Scientist: What surface does the binder cover on this DUF234 domain-containing protein from Campylobacter?

The target: MQDKIHFKSNFARFWFRYCEPNLDLLKEAKTDQVLDIIKNDFLLYCSLPFELASIKLLSHHLNIPSKLISSYWNKKDEIDIFIDQDGFIIVGEVKYKDRKICKNVLNILKAKCQNANIKPNLIVLFSKSGFSNELLSLKDDKILLFGLEHFKEILWNS

The starting minibinder: SREERREFFRLLLRRLQRAFGPDADPFFRYLFSDPSRSPSDVFDEIFERLFVLSDDPEKVAQLILKYFSKIGFDEDFFRRLRR

In silico complex, binder last:
């Protein structure tokens, strides 16, 4: 992921991942067989575009350039979203899965922060399939939950 | 090769317009309504919206394959994507 320009062509990624290797099947009108191949892998394919869209949404919400939104990693852990605004720390996770995010994701993220000596001021979670009622019932202004409705609000107002 | 990618998407858009006509898909008409935007940027936005909006990624894949089958699986044309 060193050259961000290469990831802007989602169309090319789809073609070379699914279509070109299966051209014989597609030319024989056996698209259902290719769809089965895609179905078993498509969550992995979509996870990168979803993460990039989440960064755009966060950039808009915080009113900061998206280039200031990065990830964090060390030998033990990875955190999808990491921002340090002059000591104000924001961390987050992005999940493109068919299931809701539950409180365990929040707890794991907090544990990663403890292990890395990161004291976050704000936690952000992005989910394709939403959040458990337990997470939605939290009244903690240090935790922001972004679902598909938030992506639609930001991306569709143009 | 950014210029080559822009030209590919221009040609792709023309093939789609021939196959579906100007009224075939309101989403495509929306994307062509702003002449200040390049075709490649428009197509990347289409893919972003389809992935973000979709509760069912299989339907997104079906739609993409439907468009490809309508314009044809021309190997020589699609090889331009390697650039």
């Amino acid at each position: 992921m060193q050259d961000k320009i290469h990831f802007k062509s989602n169309f090319a990624r789809f073609w070379f991942r699914y279509c070109e290797p299966n051209l014989d099947l597609l030319k024989e009108a056996k698209t259902d067989q290719v769809l089965d191949i895609i179905k078993n892998d498509f969550l992995l394919y979509c996870s990168l575009p979803f993460e990039l869209a989440s960064i755009k949404l966060l950039s808009h919400h915080l009113n900061i350039p998206s280039k200031l939104i990065s990830s964090y990693w060390n030998k033990k852990d990875e955190i999808d979203i990491f921002i340090d605004q002059d000591g104000f720390i924001i961390v987050g996770e992005v999940k493109y899965k068919d299931r809701k995010i539950c409180k365990n994701v929040l707890n794991i993220l907090k544990a990663k922060c403890q292990n890395a000596n990161i004291k976050p001021n704000l936690i952000v979670l992005f989910s394709k399939s939403g959040f458990s009622n337990e997470l939605l019932s939290l009244k903690d202004d240090k935790i922001l939950l972004f679902g598909l409705e938030h992506f639609k609000e930001i991306l569709w107002n143009s | 090769s950014r210029e080559e990618r822009r030209e590919f998407f221009r040609l792709l858009l023309r093939r789609l317009q021939r196959a579906f006509g100007p009224d075939a898909d309101p989403f495509f008409r929306y994307l062509f309504s702003d002449p200040s935007r390049s075709p490649s940027d428009v197509f990347d936005e289409i893919f972003e919206r389809l992935f973000v909006l979709s509760d069912d990624p299989e339907k997104v894949a079906q739609l993409i394959l439907k468009y490809f089958s309508k314009i044809g699986f021309d190997e020589d044309f699609f090889r331009r994507l390697r650039r």

Colleague: A mostly helical, hydrophobic stretch, running from target F11 and W15 past L35 and F42 to F151 and W156, with lysines along it. All structures and binding outcomes here are computed, not measured. Each variant is compared with the reference, the best design so far.

Scientist: Is it true that R49F+S54Y+A61Y would leave binding unaffected?

Colleague: No, predicted binding drops sharply. In the reference, helix 3's R49 lies against target W156, loop residue S54 grazes target K128, and helix 4's A61 meets target F14, I38 and F42. Three aromatics may crowd these sites, but no reliable pose emerges to check.

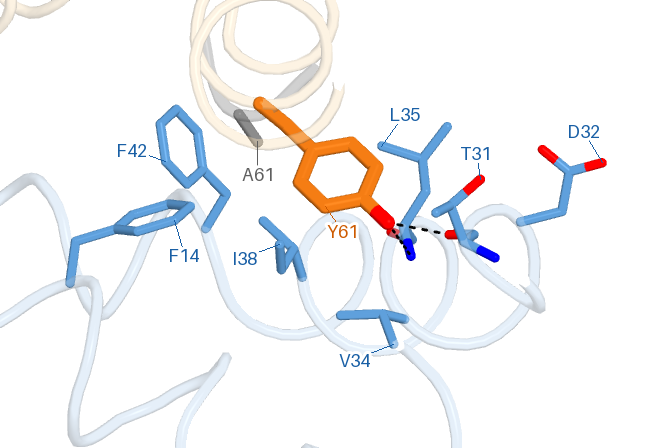
A61Y near target F14, I38 and F42, with the old side chain gray, the new one orange and target residues blue. Here and below, any dashes link polar atoms that lie close in one sampled model; the text goes by what most predictions agree on, which may be fewer bonds.

Scientist: Is binding better after Q62L, or not?

Colleague: Not. It's predicted to be worse. Helix 4's Q62 rests on target L35, which might seem to suit leucine, but the variant's placement is uncertain and the loss unexplained.

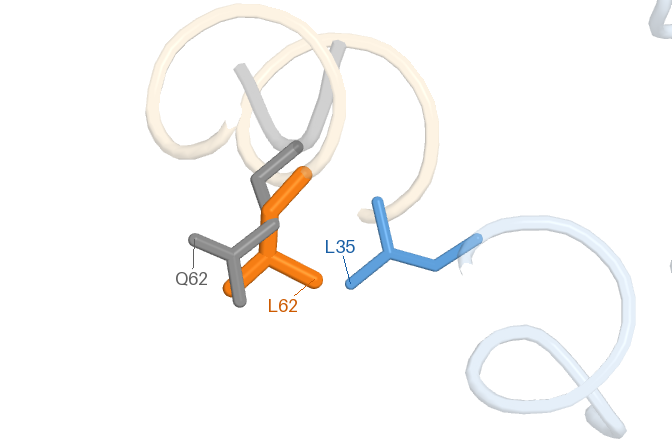
Q62L beside target L35.

Scientist: Explain what L53Y+I64L+F78L does to binding.

Colleague: It impairs predicted binding. Position 53, in helix 3, keeps target W156 but trades K152 for F151. Position 64 lets go of target F14, and 78 leaves target F11 and W15 for L23. Thinner coverage of those aromatic rings may be the cost.

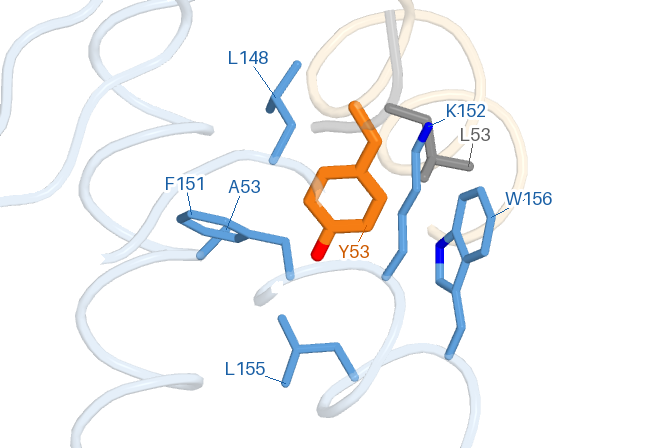
L53Y among target F151, K152 and W156.

Scientist: Would L12N+P57A+L81S leave binding unaffected?

Colleague: No, it's expected to drop. Binder L12 and L81 both cover target F11, and P57 touches target F42 and K128. Polar replacements probably suit F11 poorly, though the variant has no dependable pose to confirm that.

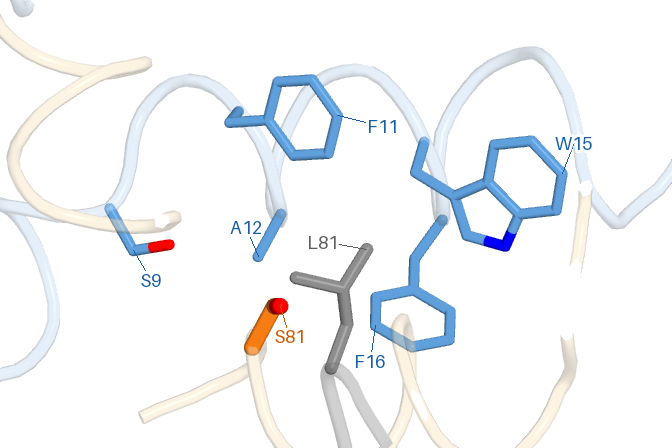
L81S, laid onto the earlier pose, near target F11, W15 and F16.

Scientist: Is binding better after S33A+S40G+F51Y?

Colleague: Better, yes, as modelled, so this becomes the reference. Positions 33 and 40 make no steady contact before or after. In helix 3, Y51 keeps the ring's packing against target N10, F42, Y45, C46 and P49, adding a hydrogen bond to Y45 and a backbone one to Y96. Binder D44 also bonds to target N10. Tyrosine plausibly suits this partly polar pocket, though its effect isn't isolated.

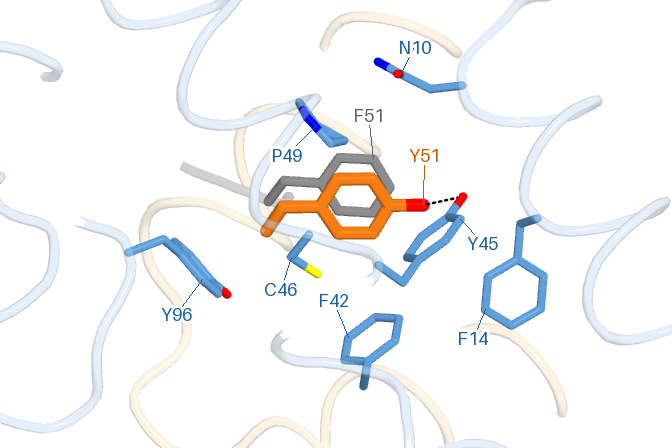
F51Y among target N10, F42, Y45 and Y96.

Scientist: What does F8Q+F73I do?

Colleague: It severely impairs predicted binding. Helix 1's F8 sits on target F11, while loop residue F73 spans target W15, L23 and L26. Removing both rings probably strips away hydrophobic packing, but the new pose can't be trusted.

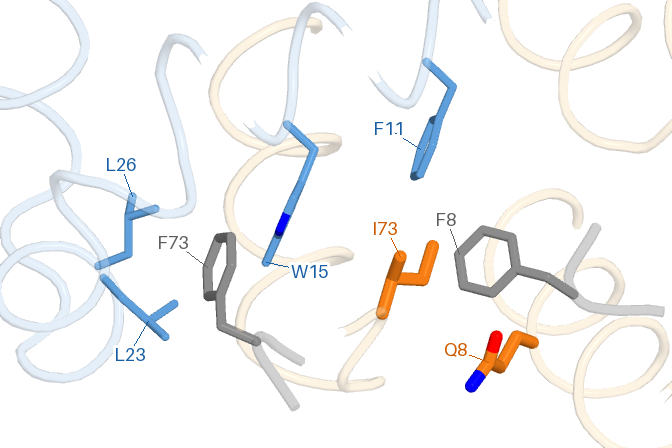
F73I and F8Q, laid onto the earlier pose, near target F11, W15, L23 and L26.

Scientist: Is it true that Y30R+E75R would make no difference?

Colleague: No, predicted binding rises, and both changes carry forward. Position 30 in helix 2, previously free of steady contact, now hydrogen-bonds to target S158's backbone. Position 75 in helix 5 leaves target L23 and switches its salt bridge from K27 to E20. The binder shifts: F8, F9 and L12 leave target F11, while F20, A24 and F27 engage target W156. That new grip may matter as much as either arginine.

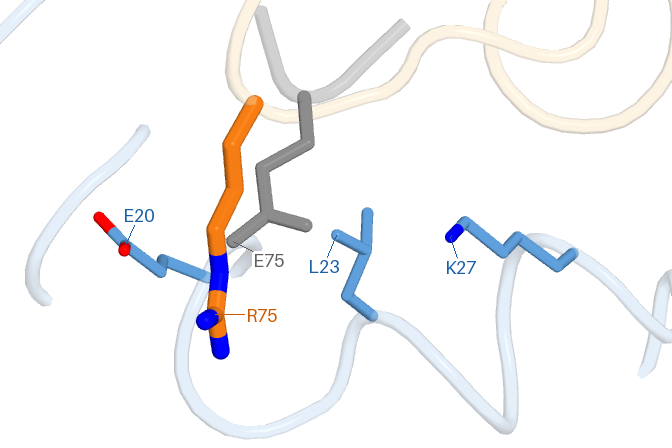
E75R near target E20, L23 and K27.

Scientist: Does D23E improve binding, or not?

Colleague: It does in the prediction, making a new reference. Helix 2's D23 already forms a salt bridge with target K152. Glutamate keeps it and also packs against the lysine, presumably thanks to its extra methylene.

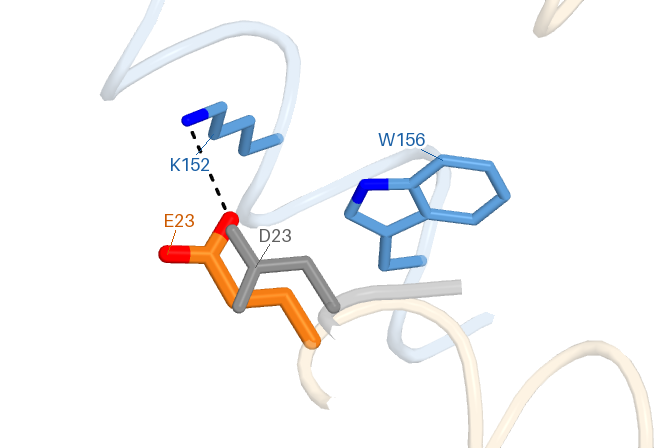
D23E beside target K152 and W156.

Scientist: Explain the effect of A24G.

Colleague: Predicted binding suffers badly, and no convincing pose remains. Binder A24 packs against target W156. Glycine removes that methyl group and tends to loosen helices, and either could explain the loss.

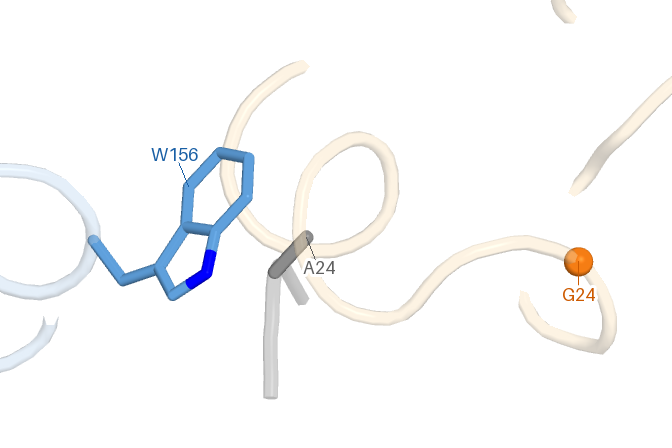
A24G, laid onto the earlier pose, beside target W156.

Scientist: Would E23F leave binding as it is?

Colleague: No, the computed drop is large. Phenylalanine loses both the salt bridge and the packing with target K152, and only brushes W156. Binder F20 also leaves that tryptophan. Losing hold of this end of the site seems the likely cause.

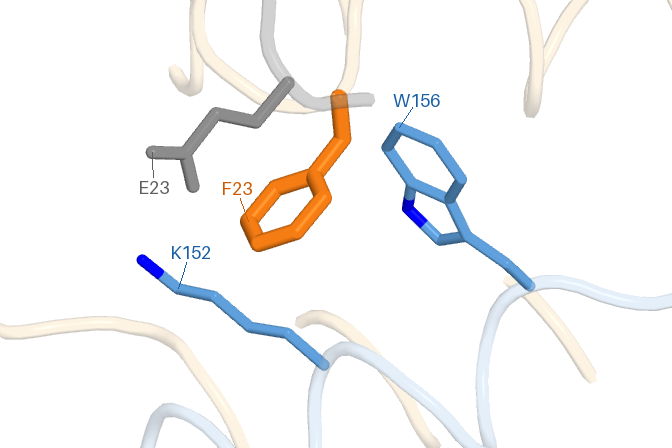
E23F near target K152 and W156.

Scientist: Is binding better after V52I+E58D+K66Q?

Colleague: No, it's predicted to be far worse. Binder I52 keeps valine's packing on target F50, A53, F151 and L155 but loses the backbone hydrogen bond to K128. In helix 4, D58 retains target K39 but not F42, and Q66 loses a faint touch on target D32. Isoleucine may be too large for its pocket.

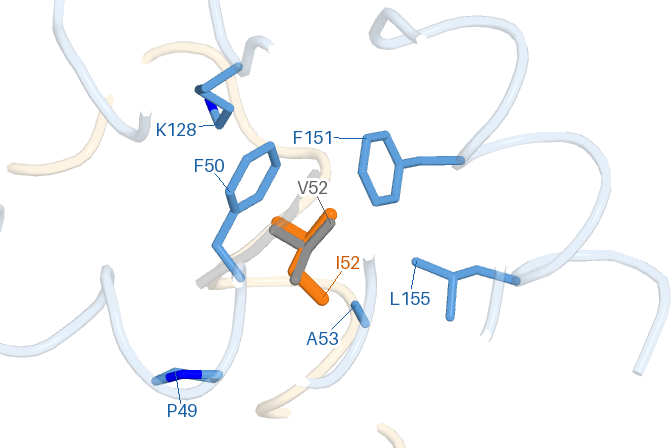
V52I among target F50, A53, K128, F151 and L155.

Scientist: What does P26L+E58W+D74Y do to binding?

Colleague: It greatly impairs it in the model. Position 26 loses its light touch on target W156 and N157. W58 keeps target K39 but exchanges F42 for L35 and I38, and loop residue Y74 now packs firmly around target W15 and L23. Binder E23, however, parts from target K152, which may outweigh the added packing.

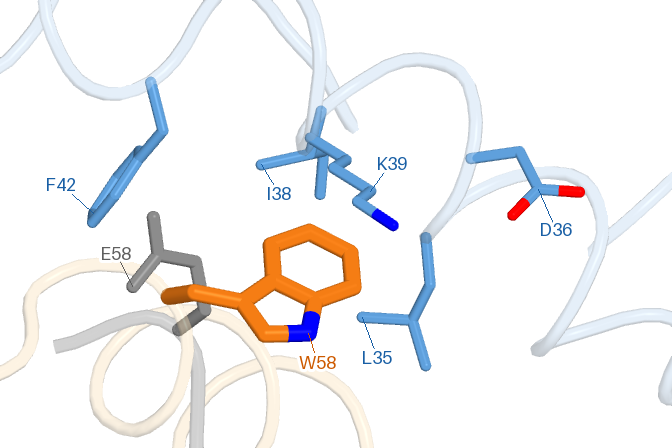
E58W near target L35, I38, K39 and F42.

Scientist: Is it true that R2D+F47L+L53V would leave binding unaffected?

Colleague: No, predicted binding falls steeply. Position 2 stays off the interface. In helix 3, L47 keeps target N10 and F11 but loses F14, while V53 loses target F151 and L155 and gains L148. The smaller side chains may fill this surface less well.

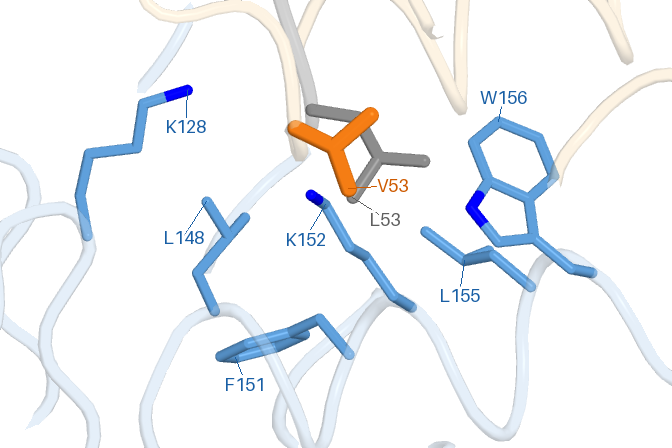
L53V among target L148, F151, K152, L155 and W156.

Scientist: Is binding better after E23I+E48M+A61S, or not?

Colleague: Not. It's modelled as much worse. Binder I23 loses target K152, M48 trades a salt bridge with target K56 for packing on A53, and S61 moves from target F14 to I38. Giving up both lysine pairings is a plausible cause.

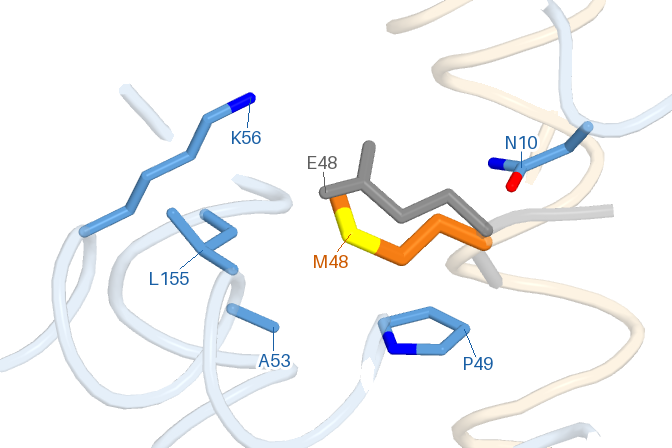
E48M near target A53 and K56.

Scientist: Explain what E58D+K66Q does.

Colleague: It impairs predicted binding. Again the shorter D58 misses target F42, and Q66 has no steady partner. The loss is milder than when V52I came too, suggesting isoleucine does harm of its own.

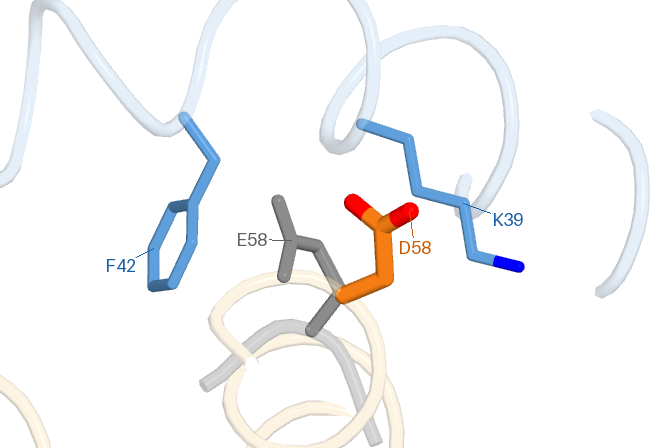
E58D beside target K39 and F42.

Scientist: Would binding be unaffected by E7R+A61L+Q62L?

Colleague: No, it's predicted to rise, and this becomes the reference. Position 7 stays off the interface. In helix 4, position 61 extends from target F14 to L35 and F42 as well, and 62 adds target T31 to L35. The leucines appear to fill out a hydrophobic face. Q62L alone hurt the starting design, so its value may depend on its neighbour or the shifted pose.

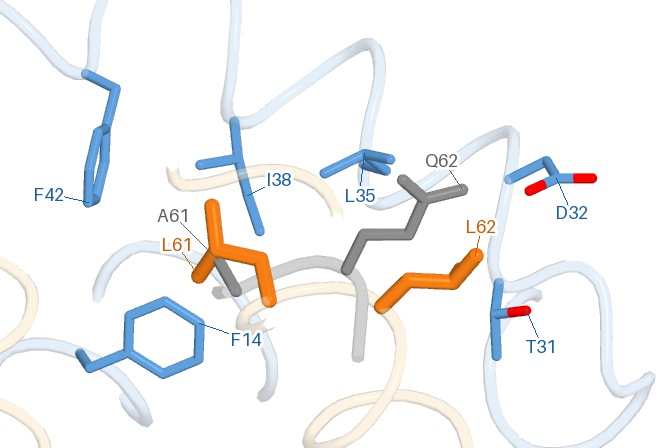
A61L and Q62L near target F14, T31, L35 and F42.

Scientist: Is binding better after E23Y+F47L+Y51F?

Colleague: Not better; about unchanged in the prediction, so the reference stays. Binder Y23 lacks the salt bridge but packs on target K152 and W156. L47 keeps phenylalanine's partners. F51 loses its hydrogen bonds to target N10 and Y45 and moves toward F50, F151 and L155, while binder D55 pairs with target K128. Gains may be offsetting losses.

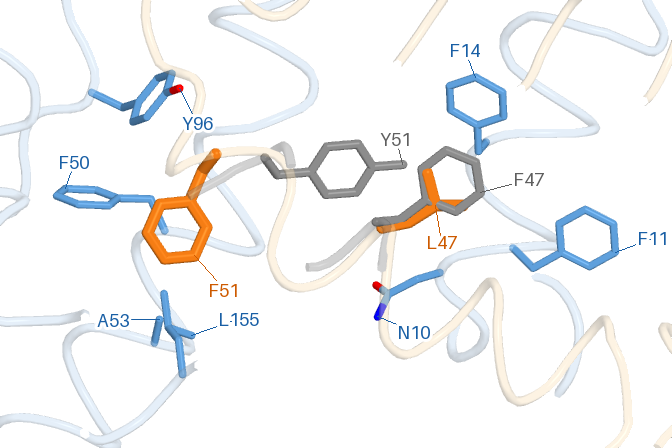
Y51F and F47L near target N10, F11, F50 and L155.

Scientist: And what does F47Y+Y51E+V52I do?

Colleague: It strongly impairs predicted binding, leaving no credible pose. Binder F47 covers target F11 and F14, and Y51 and V52 occupy largely hydrophobic pockets. Burying glutamate in place of a ring is probably costly, though the other changes may contribute.

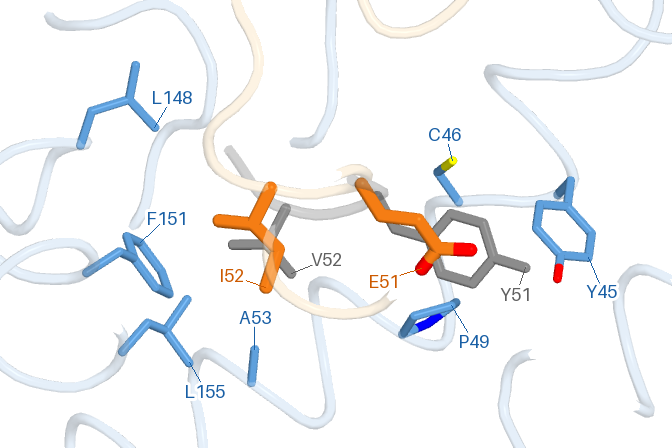
Y51E and V52I near target Y45, P49, F151 and L155.

Scientist: Which design is best overall?

Colleague: The one carrying E7R+Y30R+D23E+S33A+S40G+F51Y+A61L+Q62L+E75R, with a confidently modelled interface and far better predicted binding than the start.

Its sequence: SREERRRFFRLLLRRLQRAFGPEADPFFRRLFADPSRSPGDVFDEIFERLYVLSDDPEKVLLLILKYFSKIGFDRDFFRRLRR

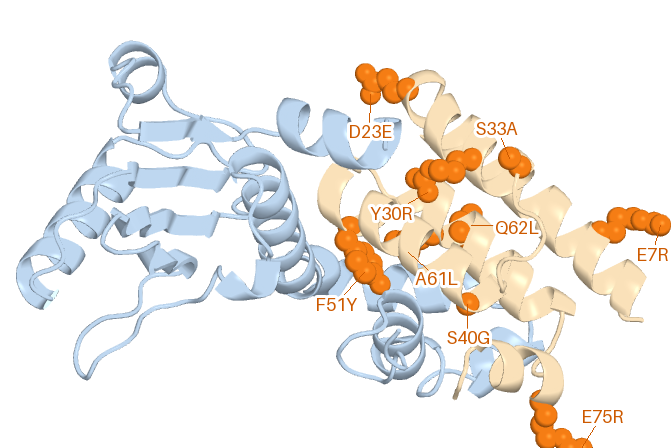
The final complex, with the target pale blue, the binder pale orange and side chains that differ from the start as orange spheres.

Scientist: So what does this target want from a binder?

Colleague: The predictions favor a hydrophobic helix 3 at the centre: phenylalanine or leucine at 47, an aromatic at 51, valine at 52 and leucine at 53. They favor leucines at 61 and 62 together against target L35, and rings at 68 and 73 over target W15. At the other end, binder A24 should sit on target W156, with R30 reaching target S158. Position 23 should keep hold of target K152, as glutamate does, and glutamates at 48 and 58 pair with target K56 and K39.

Avoid glycine at 24 and phenylalanine at 23. On less direct evidence, from combined changes, avoid isoleucine at 52, a charge at 51, a shorter acid at 58 and polar replacements on the hydrophobic face.